The target was large ribosomal subunit protein uL18: MISKPDKNKIRQKRHRRVRGKLSGTADRPRLNIFRSNTGIYAQVIDDVAGVTLASASTLDKEVSKGTKTEQAVVVGKLVAERAVAKGISEVVFDRGGYLYHGRVKALADAARENGLKF

The starting antibody Fv, with its heavy (H:) and light (L:) chains each numbered sequentially, was: VH: QVQLQQSGPRLVRPSQTLSLTCAISGDSITSRLYNWSWIRQSPSRGLEWLGRTYYTASWDNDYAVSVKSRITVNPDTSRNQFTLQLNSVTPEDTALYYCARPGPSPKIPAPRAFAYWGQGTLVTVSS VL: QSALTQPASVSGSPGQSITISCTGTSSDGGKLYSVNWYQQHPDKAPKVLLYEANKRPSGVSSRFSGSKSGNTASLTISGLQAEDQADYHCSSGNYRPFGVFGGGTKLTVL

Folding the sequences together gives this model.
Amino acid sequence: MISKPDKNKIRQKRHRRVRGKLSGTADRPRLNIFRSNTGIYAQVIDDVAGVTLASASTLDKEVSKGTKTEQAVVVGKLVAERAVAKGISEVVFDRGGYLYHGRVKALADAARENGLKF
Amino acid sequence: QVQLQQSGPRLVRPSQTLSLTCAISGDSITSRLYNWSWIRQSPSRGLEWLGRTYYTASWDNDYAVSVKSRITVNPDTSRNQFTLQLNSVTPEDTALYYCARPGPSPKIPAPRAFAYWGQGTLVTVSS
Amino acid sequence: QSALTQPASVSGSPGQSITISCTGTSSDGGKLYSVNWYQQHPDKAPKVLLYEANKRPSGVSSRFSGSKSGNTASLTISGLQAEDQADYHCSSGNYRPFGVFGGGTKLTVL
């Protein structure tokens, strides 16, 4: 019997490989996504300065109950609005080693609709 | 149409606090997309961004290093306005003061380009 | 001193092209990020002329164009007209500092 591979370790390995080629800067910060069992998290990061410029997650009070996809849309809107308020428009998208569909796509689409370019 | 209307005294003595107000119409100070800045202009230094206030999950500020120890920018959400306080002024703070809001706007989508400006207030700091 | 350097003045005759430079200082963290240009007539607030180095707001003449190479941005005004006589300001910035302006350039139309 083949044992089931650890999805989180596989994702983290992919993410580390992609991170070697992606770096957020002050002019084009990195939009990063992390997905947990119960939530989704987004950060806009200046990797050169080592600071998080904006963040949003399903822990925000503005994210009401709903489907996981509906929550991802609100998170994408919030992180984009917070970044735009700081003067950020262009980002480098880092999907965190996740496939581009479902909640990740919903978050990214909402971020684009709310002022982020990537 | 977004408009920024300034008010405040035009003469301030050295060591006092310079205080100006910017009233906002056609927009809300609590909009998550915008920030609310103060910029000044003098012949010797040209345009100089001083600082801003903005609302995301809470109110936050960002100030120019040159004035950071003396400046406060405060929102007044009940009056839909924001204020500048600059403490311990000297004659070198004599300038034309503007409030400003960057994009996005219909014509200017860039969030670092100042699309809207108040009318300007010339403040003289003199004994 | 200003972190962005512009010439103090430039001049040109009607119909000519002129260029105004905006250079960030390398020694002071005056790196040139997203660049905006403002036109300011006497007794008026500045108005956005170009944003993101080379983009024009609707209503701004195509005679105004911009470029950025390395740590220098340029504003070019072609077909110079009398009403172009004004002060021109460049700005740069990111999330911190949010805004950095050049010293300004007075354009005289001869």

All structures and binding effects described here were inferred by computation, and none was measured.

## Candidate 1: H:Tyr34

Valine in place of H:Tyr34, in CDR-H1, was favored by the calculation and entered the working design. Both the aromatic ring and its small branched replacement only grazed the target's Ala85, so the contacts did not explain the gain.

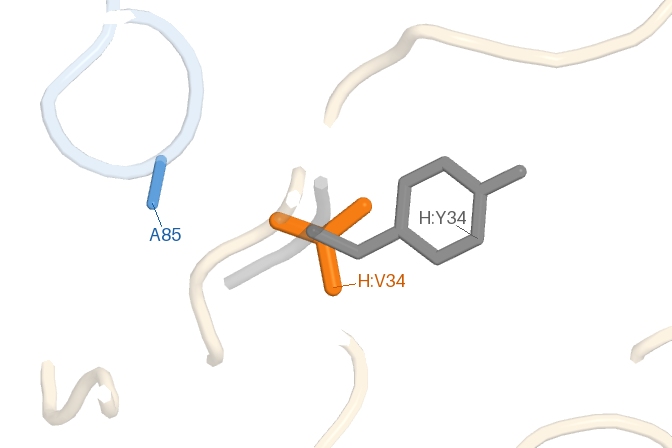
Valine (orange) in place of H:Tyr34 (gray), with target Ala85 in blue. In every panel, a dashed line is a polar contact in that particular model; only those that persist from model to model count as bonds in the text.

## Candidate 2: H:Thr56

With leucine in place of H:Thr56, in CDR-H2, the antibody was predicted to bind far worse. Threonine had rested against Arg82 on a target helix, whereas the variant could not be docked with confidence. The longer, wholly nonpolar side chain may have fitted poorly there. Threonine stayed.

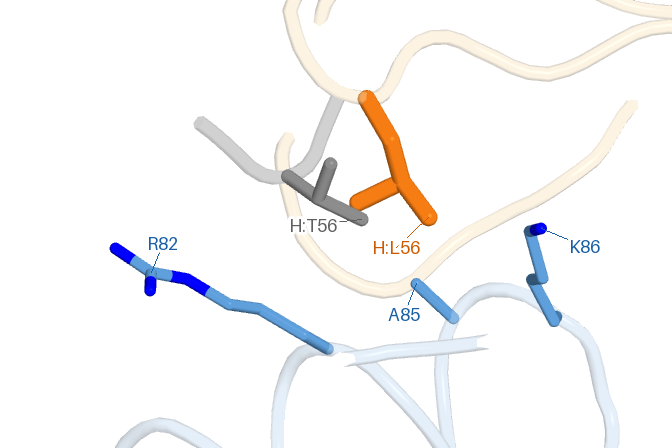
Leucine in place of H:Thr56, with target Arg82, Ala85 and Lys86.

## Candidate 3: H:Pro111

Leucine in place of H:Pro111, in CDR-H3, came out about level by the score and was not adopted. It kept proline's packing against the target loop residues Gly87 and Ser89 and also reached Val84. Meanwhile H:Pro104 lost its own contact with Val84, and L:Tyr33 picked up target Ala26. The gains and the loss may have offset each other.

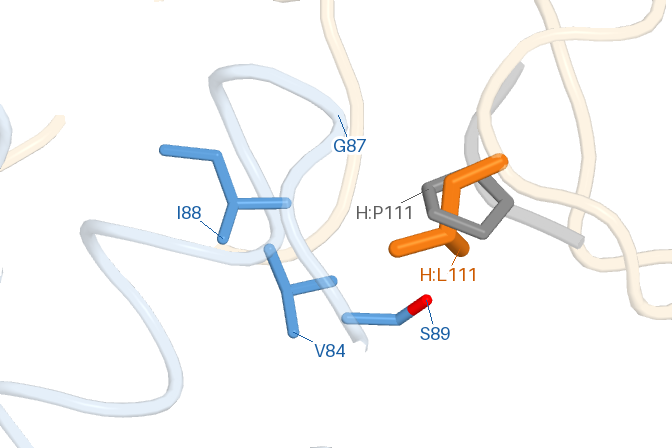
Leucine in place of H:Pro111, with target Val84, Gly87, Ile88 and Ser89.

## Candidate 4: H:Thr56

Phenylalanine in place of H:Thr56 was strongly disfavored by the calculation and set aside. As with leucine, giving up the threonine beside target Arg82 left no reliable model of the complex. Two larger hydrophobic residues had now behaved alike, suggesting a need for threonine's small size, its polarity, or both.

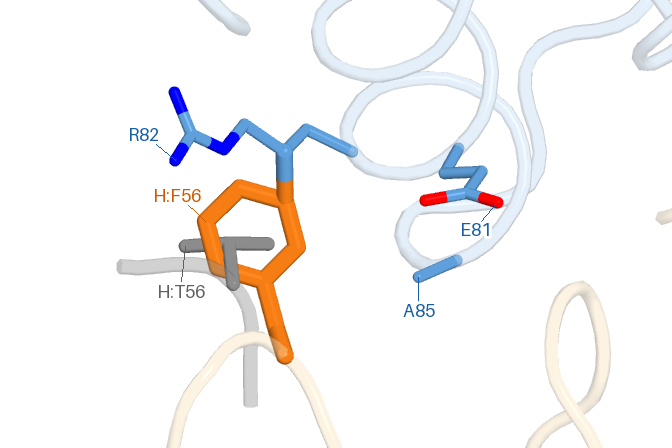
Phenylalanine in place of H:Thr56, with target Glu81, Arg82 and Ala85.

## Candidate 5: L:Tyr33

The candidate with asparagine in place of L:Tyr33, in CDR-L1, was predicted to bind better and became the working design. Both side chains lay against Asp27 in a target loop. Asparagine's compact amide can donate a hydrogen bond to a carboxylate, which may have suited this acidic neighbor, although that bond appeared only in later models.

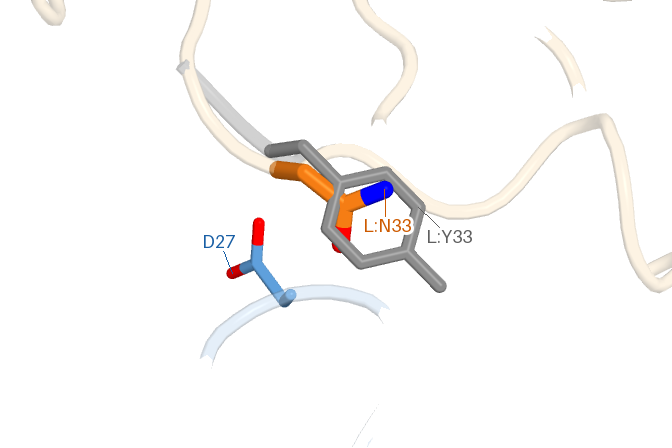
Asparagine in place of L:Tyr33, beside target Asp27.

## Candidate 6: H:Tyr54

Leucine in place of H:Tyr54, in CDR-H2, was inferior by the score, and tyrosine remained. Leucine kept the contact with target Lys86 and added Ala85, but the antibody shifted. H:Asp60 gained a salt bridge to Lys86, L:Phe98 packed against the same lysine, and H:Leu33 traded target Val84 for Ala85.

In exchange, H:Arg52 lost its hydrogen bond to the Lys86 backbone, and H:Arg32 its packing against target Glu81. The flat tyrosine ring may have maintained a better overall arrangement than the new contacts could provide.

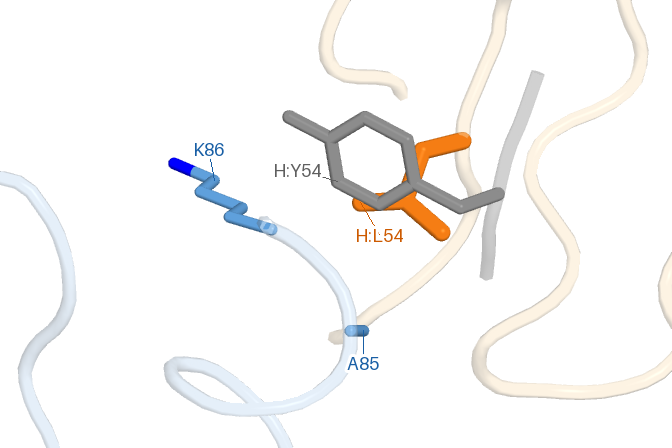
Leucine in place of H:Tyr54, with target Ala85 and Lys86.

## Candidate 7: H:Leu33 and L:Asn94

This candidate combined isoleucine in place of H:Leu33 with isoleucine in place of L:Asn94, and was predicted to bind worse. In CDR-H1, leucine had spanned Glu81 and Val84 on the target helix, while isoleucine reached only Glu81. In CDR-L3, asparagine's packing against target Ala26 dwindled to a marginal contact. Either loss could have mattered, and neither substitution was kept.

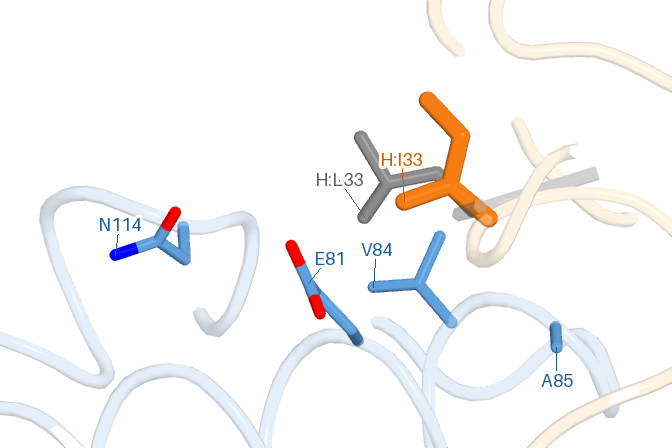
Isoleucine in place of H:Leu33, with target Glu81, Val84, Ala85 and Asn114.

## Candidate 8: H:Pro111

The calculation disfavored threonine in place of H:Pro111, so proline stayed. Threonine left target Gly87 and Ser89 for Val84, which H:Pro104 no longer contacted. H:Arg112 also stopped packing against Gly87, and H:Arg32 lost a salt bridge to target Glu62.

New contacts from H:Arg52, L:Tyr95 and L:Phe98 to target Ala85, Lys86 and Gly87, respectively, did not make up the difference. Since leucine had retained Gly87 and Ser89 and been tolerated, covering that loop seemed to be this position's main contribution.

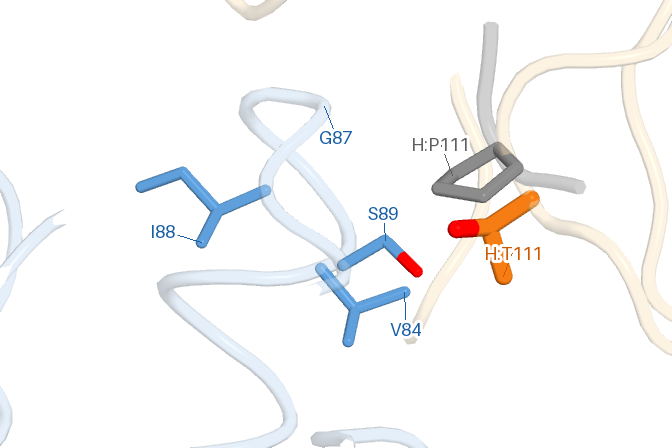
Threonine in place of H:Pro111, with target Val84, Gly87, Ile88 and Ser89.

## Candidate 9: H:Ser31

Asparagine in place of H:Ser31, in CDR-H1, was superior by the score and was carried forward. Neither of these polar residues made a consistent contact with the target, leaving no direct explanation at the interface.

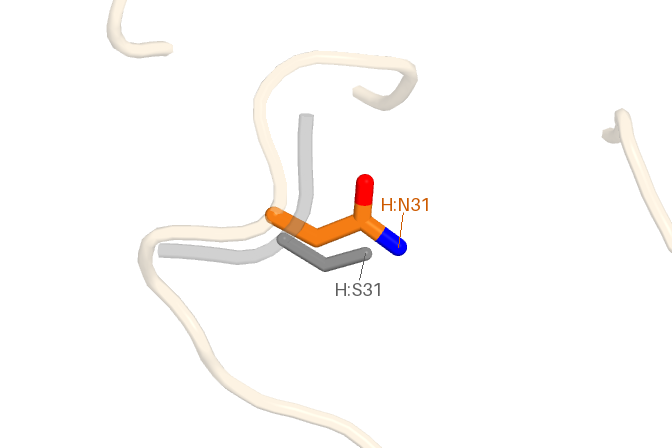
Asparagine in place of H:Ser31, with no target residue near enough to draw.

## Candidate 10: H:Leu33 and L:Asn33

Lysine in place of H:Leu33, together with aspartate in place of L:Asn33, gave a candidate predicted to bind far worse. It had no dependable placement on the target, and both substitutions were dropped.

In the working design, L:Asn33 now hydrogen-bonded to target Asp27, so aspartate would have replaced a donor with a repelling negative charge. Lysine might have paired with target Glu81, but would also have brought a charge near hydrophobic Val84. The two effects could not be separated.

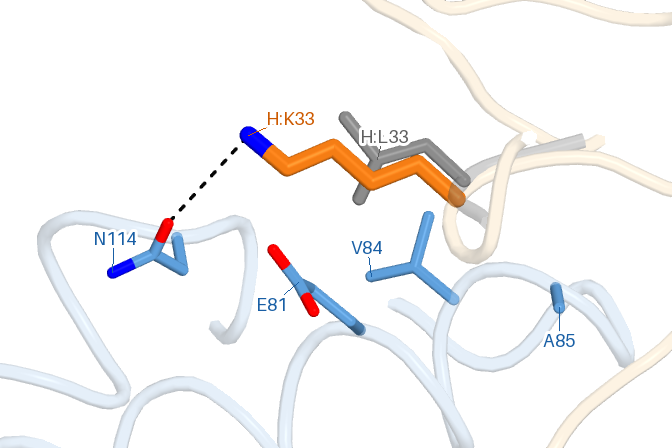
Lysine in place of H:Leu33, with target Glu81, Val84, Ala85 and Asn114.

## Candidate 11: H:Arg112

Proline in place of H:Arg112, in CDR-H3, was inferior by the score and was not retained. Arginine had packed against target Gly87 and hydrogen-bonded to its backbone. Proline, which has no hydrogen bond donor, merely brushed it. H:Pro111 also took over target Val84 from H:Pro104, and L:Asn94 lost target Ala26. The missing bond or a more constrained loop could have accounted for the decline.

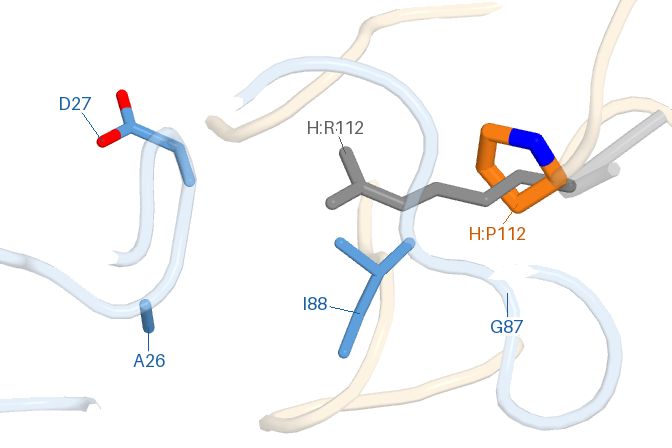
Proline in place of H:Arg112, with target Ala26, Asp27, Gly87 and Ile88.

## Candidate 12: H:Pro111 and L:Tyr95

Pairing tyrosine in place of H:Pro111 with histidine in place of L:Tyr95 was heavily disfavored by the calculation. No trustworthy binding geometry emerged, and the working design stood.

From CDR-L3, L:Tyr95 had nestled against target Ala26, Asp46, Leu53 and Ile88, with a hydrogen bond to Asp46. A shorter, more polar histidine may have been unable to do both jobs. Tyrosine might equally have been too bulky for the proline's place beside target Gly87 and Ser89.

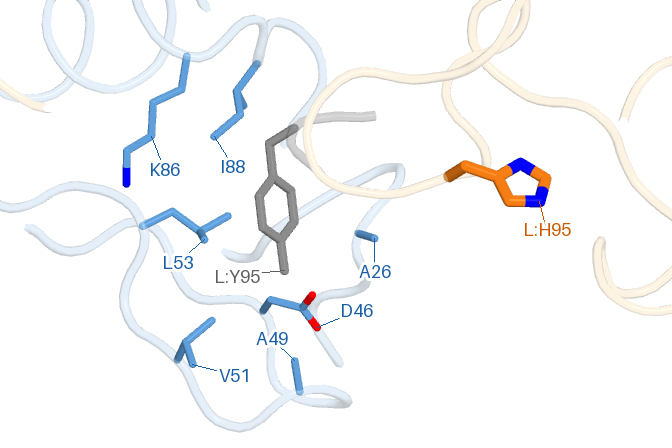
Histidine in place of L:Tyr95, overlaid on the working design's pose, with target residues including Ala26, Asp46, Leu53 and Ile88.

## Candidate 13: H:Ala57

Serine in place of H:Ala57, in CDR-H2, left predicted binding essentially unchanged. Alanine had skimmed target Arg82, and serine skimmed both Arg82 and Glu62. The added hydroxyl apparently found no firm partner, and alanine was kept.

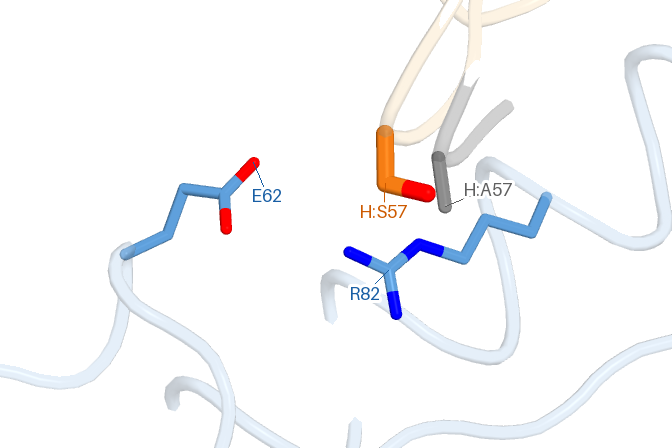
Serine in place of H:Ala57, with target Glu62 and Arg82.

## Candidate 14: H:Leu33 and H:Arg112

With valine in place of H:Leu33 and glutamine in place of H:Arg112, the antibody was predicted to bind better, and both substitutions joined the working design. Glutamine preserved the packing and backbone hydrogen bond at target Gly87 that proline had lacked, suggesting that a neutral donor was sufficient.

Valine, like isoleucine earlier, contacted target Glu81 but not Val84, and H:Arg32 lost its packing against Glu81. The contacts thus offered no clear reason for the gain, and neither substitution could be credited alone.

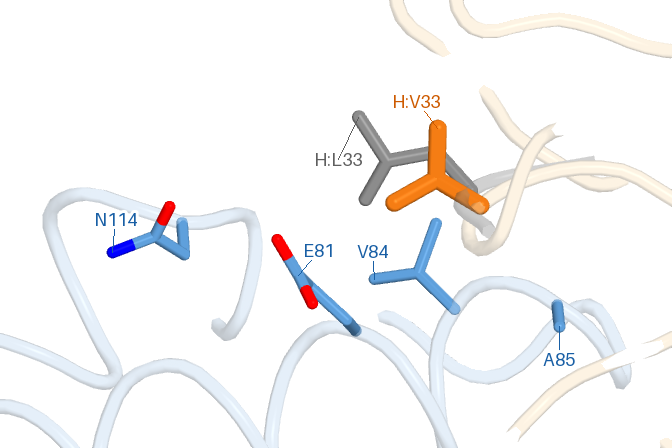
Valine in place of H:Leu33, with target Glu81, Val84, Ala85 and Asn114.

## Candidate 15: H:Thr56 and L:Phe98

Tryptophan in place of H:Thr56 plus glutamine in place of L:Phe98 was far inferior by the score. The complex could not be modelled confidently, and neither substitution was adopted. L:Phe98, in CDR-L3, had made only glancing contact with target Lys86 and Gly87. Crowding by tryptophan near target Arg82 would fit the earlier results at H:Thr56, though the light chain substitution may have contributed.

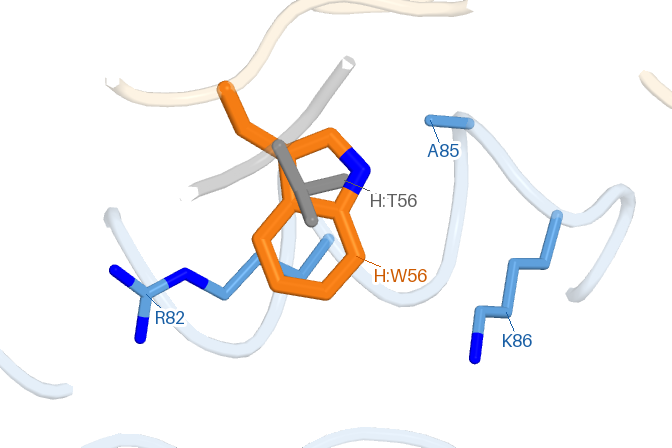
Tryptophan in place of H:Thr56, with target Arg82, Ala85 and Lys86.

## The resulting design

Candidate 14 ranked highest and was predicted to bind far better than the start. It carried the substituted residues H:Asn31, H:Val33, H:Val34, H:Gln112 and L:Asn33.

Its sequence was: VH: QVQLQQSGPRLVRPSQTLSLTCAISGDSITNRVVNWSWIRQSPSRGLEWLGRTYYTASWDNDYAVSVKSRITVNPDTSRNQFTLQLNSVTPEDTALYYCARPGPSPKIPAPQAFAYWGQGTLVTVSS VL: QSALTQPASVSGSPGQSITISCTGTSSDGGKLNSVNWYQQHPDKAPKVLLYEANKRPSGVSSRFSGSKSGNTASLTISGLQAEDQADYHCSSGNYRPFGVFGGGTKLTVL

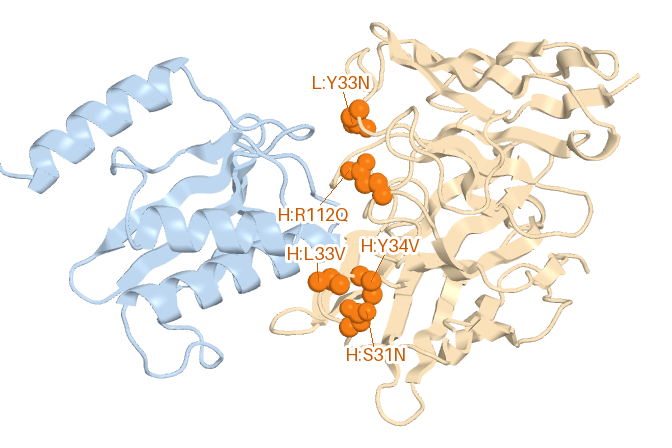
The whole final complex, with the target pale blue, the antibody pale orange and side chains that differ from the start as orange spheres.

## What uL18 asked of a binder

The predictions favored a heavy chain lying along the target helix from Glu81 to Lys86. H:Arg32 supplied a positive charge for target Glu62 and Glu81, H:Asn35 and H:Arg52 hydrogen-bonded to the helix backbone, and H:Val33 and H:Pro104 provided compact nonpolar packing. Aromatic H:Tyr54 was preferred to leucine against target Lys86, and small, polar H:Thr56 to bulkier residues against Arg82. At the target's Gly87 and Ser89, the favored designs combined nonpolar cover from H:Pro111 with a hydrogen bond donor such as H:Gln112.

On the light chain, the best model offered the neutral amides of L:Asn33 and L:Asn94 to target Asp27, and acidic L:Glu52 to target Lys117. L:Tyr95 supplied a ring for the target's Ala26, Leu53 and Ile88, along with a hydrogen bond to Asp46.

The calculations argued against large hydrophobic replacements for H:Thr56 and against substitutions that loosened the hold on target Gly87. Lysine at H:33, aspartate at L:33, tyrosine at H:111 and histidine at L:95 also warranted caution, although each was disfavored only as part of a pair.